Scientist: The target is thioredoxin from Paenibacillus: MAIQHATDQNFNQLVQGNGVTVVNFWASWCGPCRMYAPILEAFANEAEGKVSVIKVNVDENPVTSAQYSIMSIPSTLIFQNSTLKYKETGILPARTLRTLVTGEAE

The starting antibody Fv, numbered sequentially along each chain, is: VH: QVQLVQSGAEVKKPGASVKVSCKGSGYTFTDFLLHWVRQAPGQRLEWIGEIYPKQGVARYNQKFKGRVTLTVDISASTAYMELSSLRSEDTAVYYCAREEDYKVAMGIWGQGTLVTVSS VL: DVVMTQSPLSLPVTPGEPASISCRSSQSVVAIRGKDTLNWYLQKPGQSPQLLIYGASKRFSGVPDRFSGSGSGTDFTLKISRVEAEDVGVYYCMQHLEAPGTFGQGTKVEIK

Computed backbone of the complex, before any changes:
Amino acid sequence: MAIQHATDQNFNQLVQGNGVTVVNFWASWCGPCRMYAPILEAFANEAEGKVSVIKVNVDENPVTSAQYSIMSIPSTLIFQNSTLKYKETGILPARTLRTLVTGEAE
Amino acid sequence: QVQLVQSGAEVKKPGASVKVSCKGSGYTFTDFLLHWVRQAPGQRLEWIGEIYPKQGVARYNQKFKGRVTLTVDISASTAYMELSSLRSEDTAVYYCAREEDYKVAMGIWGQGTLVTVSS
Amino acid sequence: DVVMTQSPLSLPVTPGEPASISCRSSQSVVAIRGKDTLNWYLQKPGQSPQLLIYGASKRFSGVPDRFSGSGSGTDFTLKISRVEAEDVGVYYCMQHLEAPGTFGQGTKVEIK
């Protein structure tokens, strides 16, 4: 299933509601972001129907980036039932993503 | 002065492994992706893989599936490429190169390491 | 894999004359926001490759202005307005938007 690309105008709507949403802040010039993208794509396919995965380009969406104090990329935010539960910087392995979305992280 | 300095030439037999080092200096080693590229005699450049030193996360050309490993030693500002199960067609000059900030391009290259695989 | 195809593969030139090298990609190498991620490298005899052009058209630091890059999408060109003796070597185009990064076959520029 395709990963959705959020904008400053629709971000809040995309993270509202019941369930889990994984958000990735990125930019095309970011080398580590290019390394992370296939990990996220594989995770999104594996979690289809269970977890929503969205991406926010920081160059195009400064309001959202500022709202969550995105200071470095890639960054991953995880919302559960509209509440921000996790904010992590760097590339996350698929194993870590699975753990964070289930709420079993230490 | 920004530099990448590689280890010296190696001669190996088929089936052996080789580990090439690449020491970065003059810059913050963890801030830049490092790439590995090789060139067999008379052939085009071939991308092997890349590593993000800050996290040790690597990505590989599938052509080398299972035979190449990229690592870093941050305290020594040194990256390593290990290629196993060597074959004669792995004879090549191996380069490390630094990706430049905001350019998606390799701007700083090591001097190259000749690896010769022969019986 | 994205296939990069260069022409010509051999380019004998007379010093002072212009040179032009073509590179075609098997699929678009346009990044998000419409920026091309096509690079040009020169490998002089006995040396490591050196970056000349990034982003299809931008000269890397220290590269003389006689080198210029152009093109977009799938078709790209490197031009040398007046070839000098020090410009001999093999020129490679490269894309690094899609993994694996891939190089063209190379264009050997030499003085005739």
């Amino acid at each position: 299933m395709a990963i959705q690309h959020a904008t400053d105008q629709n971000f809040n709507q995309l993270v509202q509601g019941n369930g889990v949403t994984v958000v990735n802040f990125w930019a095309s010039w970011c080398g580590p972001c290019r390394m992370y993208a296939p990990i996220l794509e594989a995770f999104a396919n594996e979690a289809e129907g269970k977890v929503s995965v969205i991406k926010v380009n920081v160059d195009e969406n400064p309001v959202t980036s500022a709202q969550y104090s995105i200071m470095s990329i890639p960054s991953t935010l995880i919302f559960q039932n509209s509440t921000l539960k996790y904010k992590e910087t760097g590339i996350l392995p698929a194993r870590t993503l699975r753990t964070l979305v289930t709420g079993e992280a230490e | 002065q920004v530099q990448l300095v590689q280890s010296g030439a190696e001669v190996k037999k088929p089936g052996a492994s080789v580990k090439v080092s690449c020491k970065g200096s003059g810059y913050t080693f963890t801030d830049f992706l490092l790439h590995w590229v090789r060139q067999a005699p008379g052939q085009r450049l071939e991308w092997i893989g890349e590593i993000y030193p800050k996290q040790g996360v690597a990505r590989y050309n599938q052509k080398f599936k299972g035979r190449v490993t990229l690592t870093v030693d941050i305290s020594a500002s040194t990256a390593y490429m290990e290629l196993s199960s060597l074959r004669s067609e792995d004879t090549a000059v191996y380069y490390c190169a630094r990706e430049e900030d905001y350019k998606v391009a390799m701007g700083i290259w090591g001097q190259g390491t000749l690896v010769t695989v022969s019986s | 894999d994205v296939v990069m195809t260069q022409s010509p593969l051999s380019l004998p030139v007379t010093p002072g004359e212009p040179a032009s090298i073509s590179c075609r990609s098997s699929q678009s190498v346009v990044a998000i926001r419409g920026k091309d991620t096509l690079n040009w490298y020169l490998q002089k005899p006995g040396q490591s490759p050196q970056l000349l052009i990034y982003g299809a058209s931008k000269r890397f630091s220290g590269v003389p202005d006689r080198f210029s890059g152009s093109g977009s999408g799938t078709d790209f060109t490197l031009k040398i307005s007046r070839v000098e003796a020090e410009d001999v070597g093999v020129y490679y185009c490269m894309q690094h938007l899609e993994a694996p990064g891939t190089f063209g076959q190379g264009t050997k520029v030499e003085i005739k």

Colleague: Every structure and outcome here is a computed prediction, with no experimental measurement behind it.

Scientist: The first mutant changes heavy-chain glutamate 50 to tyrosine. What happens?

Colleague: Glu50, in CDR-H2, rests against Met35 on a target helix. With tyrosine, predicted affinity is lower than for the starting design. No reliable pose emerges, so I can only suggest that the ring is too bulky here.

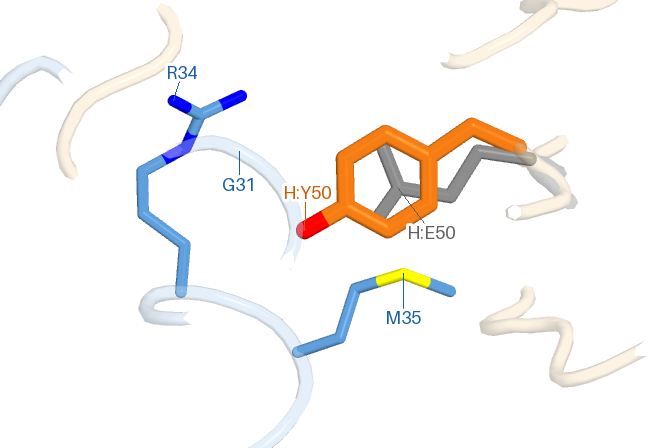
Heavy-chain glutamate 50 to tyrosine, with the old side chain gray, the new one orange, and target Gly31, Arg34 and Met35 blue. The close-ups each come from a single predicted structure, whose polar contacts are dashed; the description keeps to bonds found in a majority of the models.

Scientist: What about heavy-chain tyrosine 102 to leucine?

Colleague: This CDR-H3 tyrosine lies against Trp29 in a target loop. The mutant underperforms the start in silico. Its placement is uncertain, but leucine may lack the reach or flat surface to cover the tryptophan.

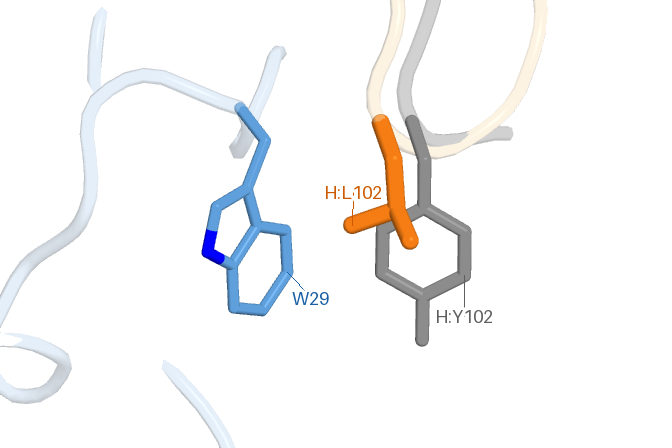
Heavy-chain tyrosine 102 to leucine, shown with target Trp29.

Scientist: And heavy-chain tyrosine 52 to isoleucine?

Colleague: Tyr52, in CDR-H2, covers the target's Pro32 and Met35. Predicted binding is greatly reduced, so we keep the starting design. There is no trustworthy pose to inspect, though a branched side chain plausibly fits against proline less well than a ring does.

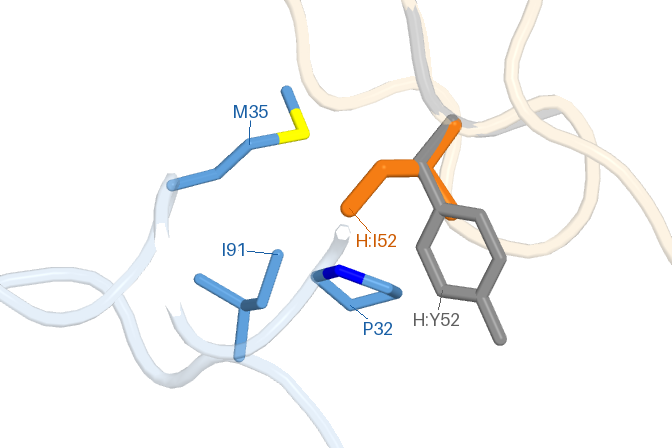
Heavy-chain tyrosine 52 to isoleucine, overlaid on the earlier pose with target Pro32, Met35 and Ile91.

Scientist: How does light-chain isoleucine 32 to glutamate fare?

Colleague: Ile32, in CDR-L1, contacts Trp26 on a target strand. Predicted affinity is higher, making this the best design so far. Glu32 only grazes Trp26 in this structure, so its contacts don't explain the gain.

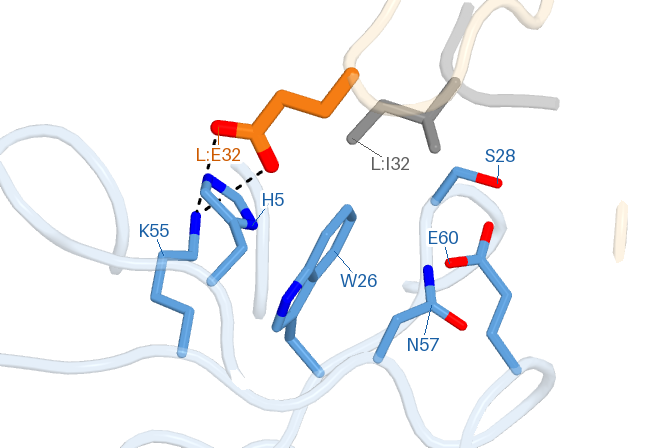
Light-chain isoleucine 32 to glutamate, with target residues including His5, Trp26 and Lys55.

Scientist: On that background, what about heavy-chain glutamate 50 to phenylalanine with light-chain lysine 35 to asparagine?

Colleague: Glu50 meets target Met35, while Lys35, in CDR-L1, just brushes target Ser28. This mutant is predicted to bind much more weakly and is dropped. It cannot be placed reliably. A ring at position 50 may again be unwelcome, but I can't separate the two effects.

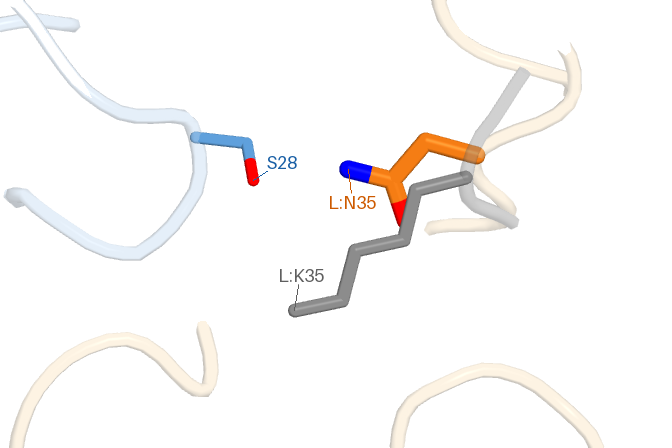
Light-chain lysine 35 to asparagine, overlaid on the earlier pose with target Ser28.

Scientist: Next is heavy-chain glutamine 55 to isoleucine, paired with light-chain glutamate 32 to isoleucine.

Colleague: Gln55, in CDR-H2, lies against the target's Gly90 and Ile91 and hydrogen-bonds to the Ile91 backbone. Glu32 has only its faint contact with target Trp26. Predicted affinity is far lower, and the pose is unresolved. Isoleucine's side chain cannot make that hydrogen bond, but this mutant also undoes the earlier gain, so both substitutions may contribute.

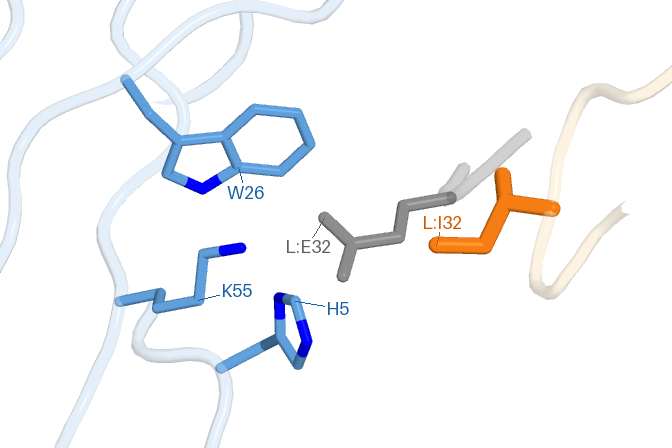
Light-chain glutamate 32 to isoleucine, overlaid on the earlier pose with target His5, Trp26 and Lys55.

Scientist: What does heavy-chain isoleucine 51 to tyrosine do?

Colleague: Ile51, in CDR-H2, hardly reaches target Met35. The mutant underperforms the best design so far in silico. Tyrosine makes the same marginal contact, so the interface offers no clear reason.

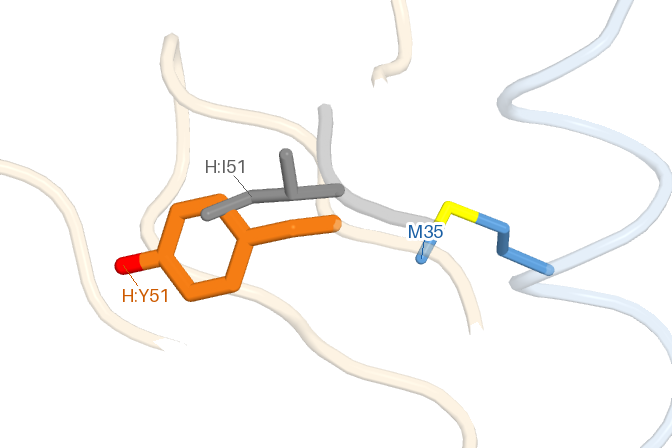
Heavy-chain isoleucine 51 to tyrosine, shown with target Met35.

Scientist: And heavy-chain glutamate 99 to tryptophan?

Colleague: Glu99, in CDR-H3, forms a salt bridge with Arg34 on the target helix. Predicted binding is reduced. Trp99 merely skims target Gly31 and Arg34. New hydrogen bonds join heavy-chain Asp101 to the Gly31 backbone and the backbone of light-chain His96 to Arg34, but they apparently don't make up for the lost charge pair.

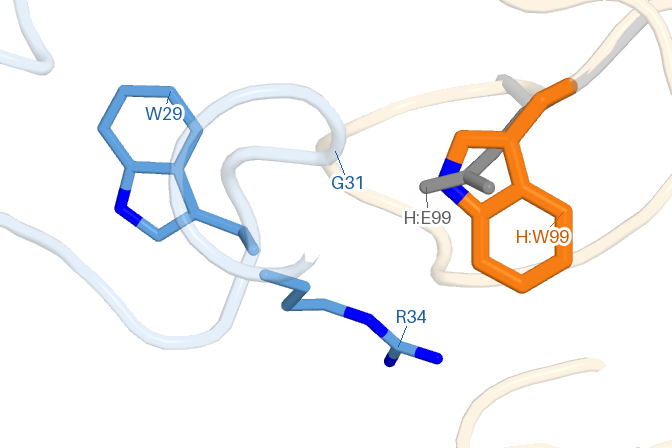
Heavy-chain glutamate 99 to tryptophan, shown with target Trp29, Gly31 and Arg34.

Scientist: What follows from light-chain arginine 33 to aspartate?

Colleague: Arg33, in CDR-L1, sits against target Glu60 and forms a salt bridge with it. The mutant is predicted to bind more tightly, so Asp33 joins Glu32 in the best design so far. Asp33 hydrogen-bonds to target Ser28, and light-chain Lys35 gains a salt bridge with target Asp59. Together these probably outweigh both the lost bridge and Asp33's closeness to the similarly charged Asp59.

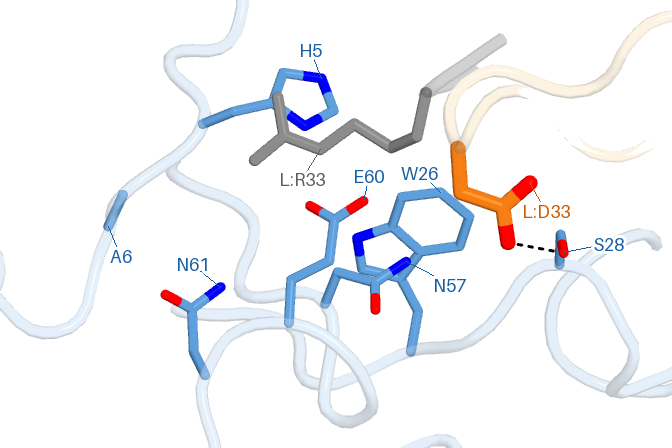
Light-chain arginine 33 to aspartate, with target residues including Trp26, Ser28, Asn57 and Glu60.

Scientist: How about heavy-chain valine 104 to alanine?

Colleague: At this stage Val104, in CDR-H3, leans on target Arg34. Predicted binding is improved, and alanine is carried forward. Ala104 contacts target Trp29 instead, while light-chain Asp33 gains contact with target Trp26 and hydrogen bonds to Asn57 and the Ser28 backbone. The smaller side chain may let CDR-L1 settle closer.

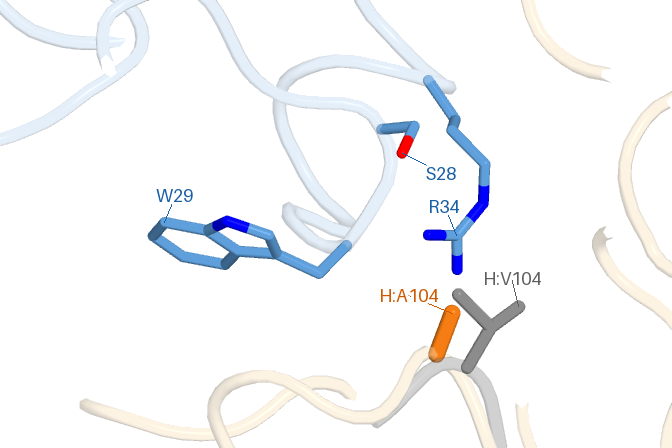
Heavy-chain valine 104 to alanine, shown with target Ser28, Trp29 and Arg34.

Scientist: And light-chain glutamate 32 to tyrosine?

Colleague: By now Glu32 lies against the target's His5 and Trp26 and forms a salt bridge with its Lys55. Predicted affinity is lower with tyrosine. The ring still meets His5 and Trp26, but the bridge disappears, and light-chain Asp33 loses its Trp26 contact and its bond to the Ser28 backbone. Since isoleucine also trails glutamate here, the negative charge seems to matter.

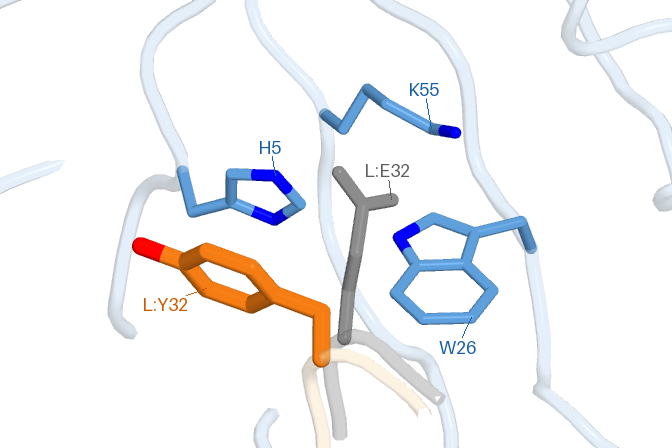
Light-chain glutamate 32 to tyrosine, shown with target His5, Trp26 and Lys55.

Scientist: What happens with heavy-chain glutamate 99 to leucine?

Colleague: Glu99 still pairs with target Arg34. This mutant underperforms by a wide margin in silico. Leu99 scarcely reaches target Gly31, heavy-chain Val57 leaves target Ile91, and light-chain Asp33 again loses its hold on Trp26 and the Ser28 backbone. The salt bridge may help position the whole Fv.

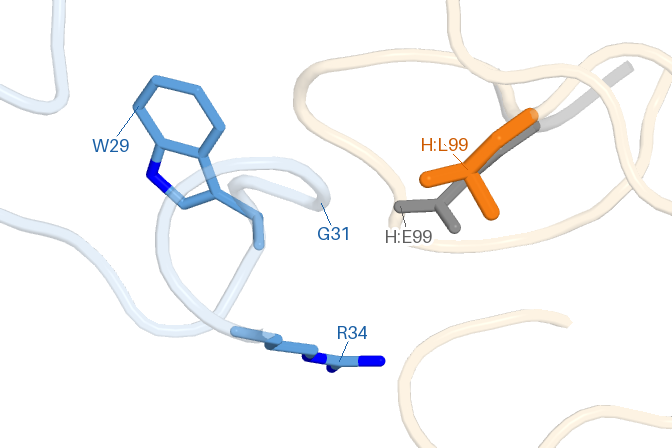
Heavy-chain glutamate 99 to leucine, shown with target Trp29, Gly31 and Arg34.

Scientist: And heavy-chain glutamate 99 to isoleucine?

Colleague: Starting from the same bridge to Arg34, predicted binding is sharply reduced. No dependable pose results. Tryptophan, leucine and isoleucine differ in shape, so the missing charge is the likeliest shared cause.

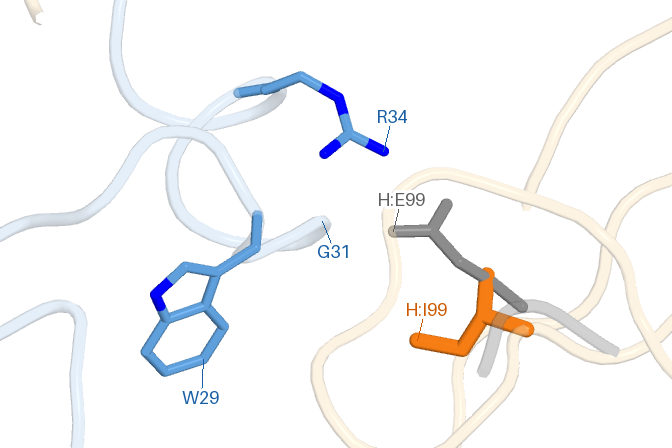
Heavy-chain glutamate 99 to isoleucine, overlaid on the earlier pose with target Trp29, Gly31 and Arg34.

Scientist: What about light-chain lysine 35 to valine?

Colleague: Lys35 forms a salt bridge with Asp59 in a target loop. The mutant is predicted to bind more weakly, so lysine stays. Val35 makes only glancing contact with target Ser28, which suggests this position needs lysine's reach and charge.

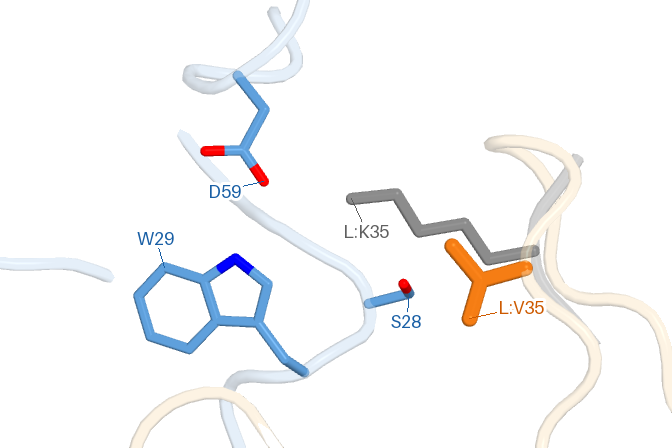
Light-chain lysine 35 to valine, shown with target Ser28, Trp29 and Asp59.

Scientist: How does heavy-chain tyrosine 102 to arginine fare alongside light-chain histidine 96 to isoleucine?

Colleague: Tyr102 rests on target Trp29, and His96, in CDR-L3, hydrogen-bonds through its backbone to target Arg34. The mutant outperforms the best design so far in silico, and both substitutions are kept. Arg102 maintains the Trp29 contact, while Ile96 only brushes Arg34. Light-chain Asp33 now presses against target Ser28, and heavy-chain Ala104 leaves Trp29. Arginine's long side chain and flat, cationic tip may suit tryptophan better than leucine does, but neither substitution can be credited alone.

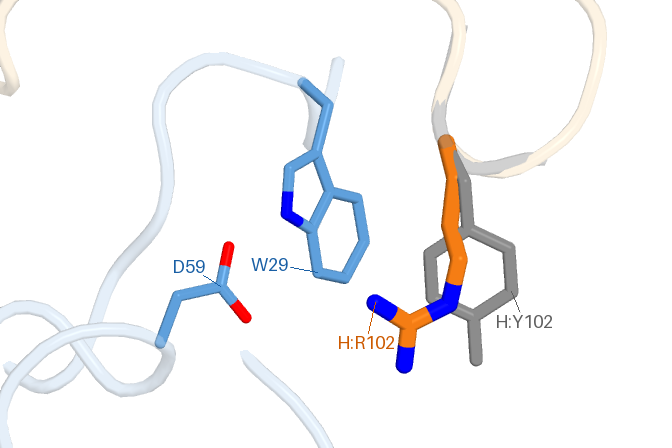
Heavy-chain tyrosine 102 to arginine, shown with target Trp29 and Asp59.

Scientist: Which design is best overall?

Colleague: That last mutant, whose predicted affinity is far higher than the start's. It carries heavy-chain Arg102 and Ala104 with light-chain Glu32, Asp33 and Ile96: VH: QVQLVQSGAEVKKPGASVKVSCKGSGYTFTDFLLHWVRQAPGQRLEWIGEIYPKQGVARYNQKFKGRVTLTVDISASTAYMELSSLRSEDTAVYYCAREEDRKAAMGIWGQGTLVTVSS VL: DVVMTQSPLSLPVTPGEPASISCRSSQSVVAEDGKDTLNWYLQKPGQSPQLLIYGASKRFSGVPDRFSGSGSGTDFTLKISRVEAEDVGVYYCMQILEAPGTFGQGTKVEIK

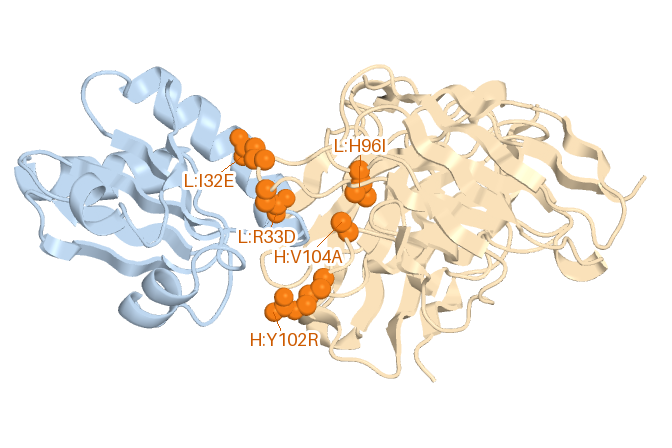
The final complex, with the target pale blue, the binder pale orange, and side chains that differ from the start as orange spheres.

Scientist: So what does this target want from a binder?

Colleague: In the heavy chain, the predictions favor glutamate at 99 opposite target Arg34, and tyrosine at 52 against Pro32. Leu33, Glu50, Val57 and Arg59 surround target Met35, while Gln55 offers a hydrogen bond to the Ile91 backbone. Position 104 does better small, and 102 seems to need a long side chain with a flat end against target Trp29.

In the light chain, they favor a polar CDR-L1: Glu32 for target Lys55, Asp33 for Ser28 and Asn57, and Lys35 for Asp59.

They disfavor replacing the final design's salt-bridging residues with hydrophobic or aromatic ones, especially at heavy-chain 99. Elsewhere in that chain, they argue against rings at 50 or 51, isoleucine at 52 and leucine at 102.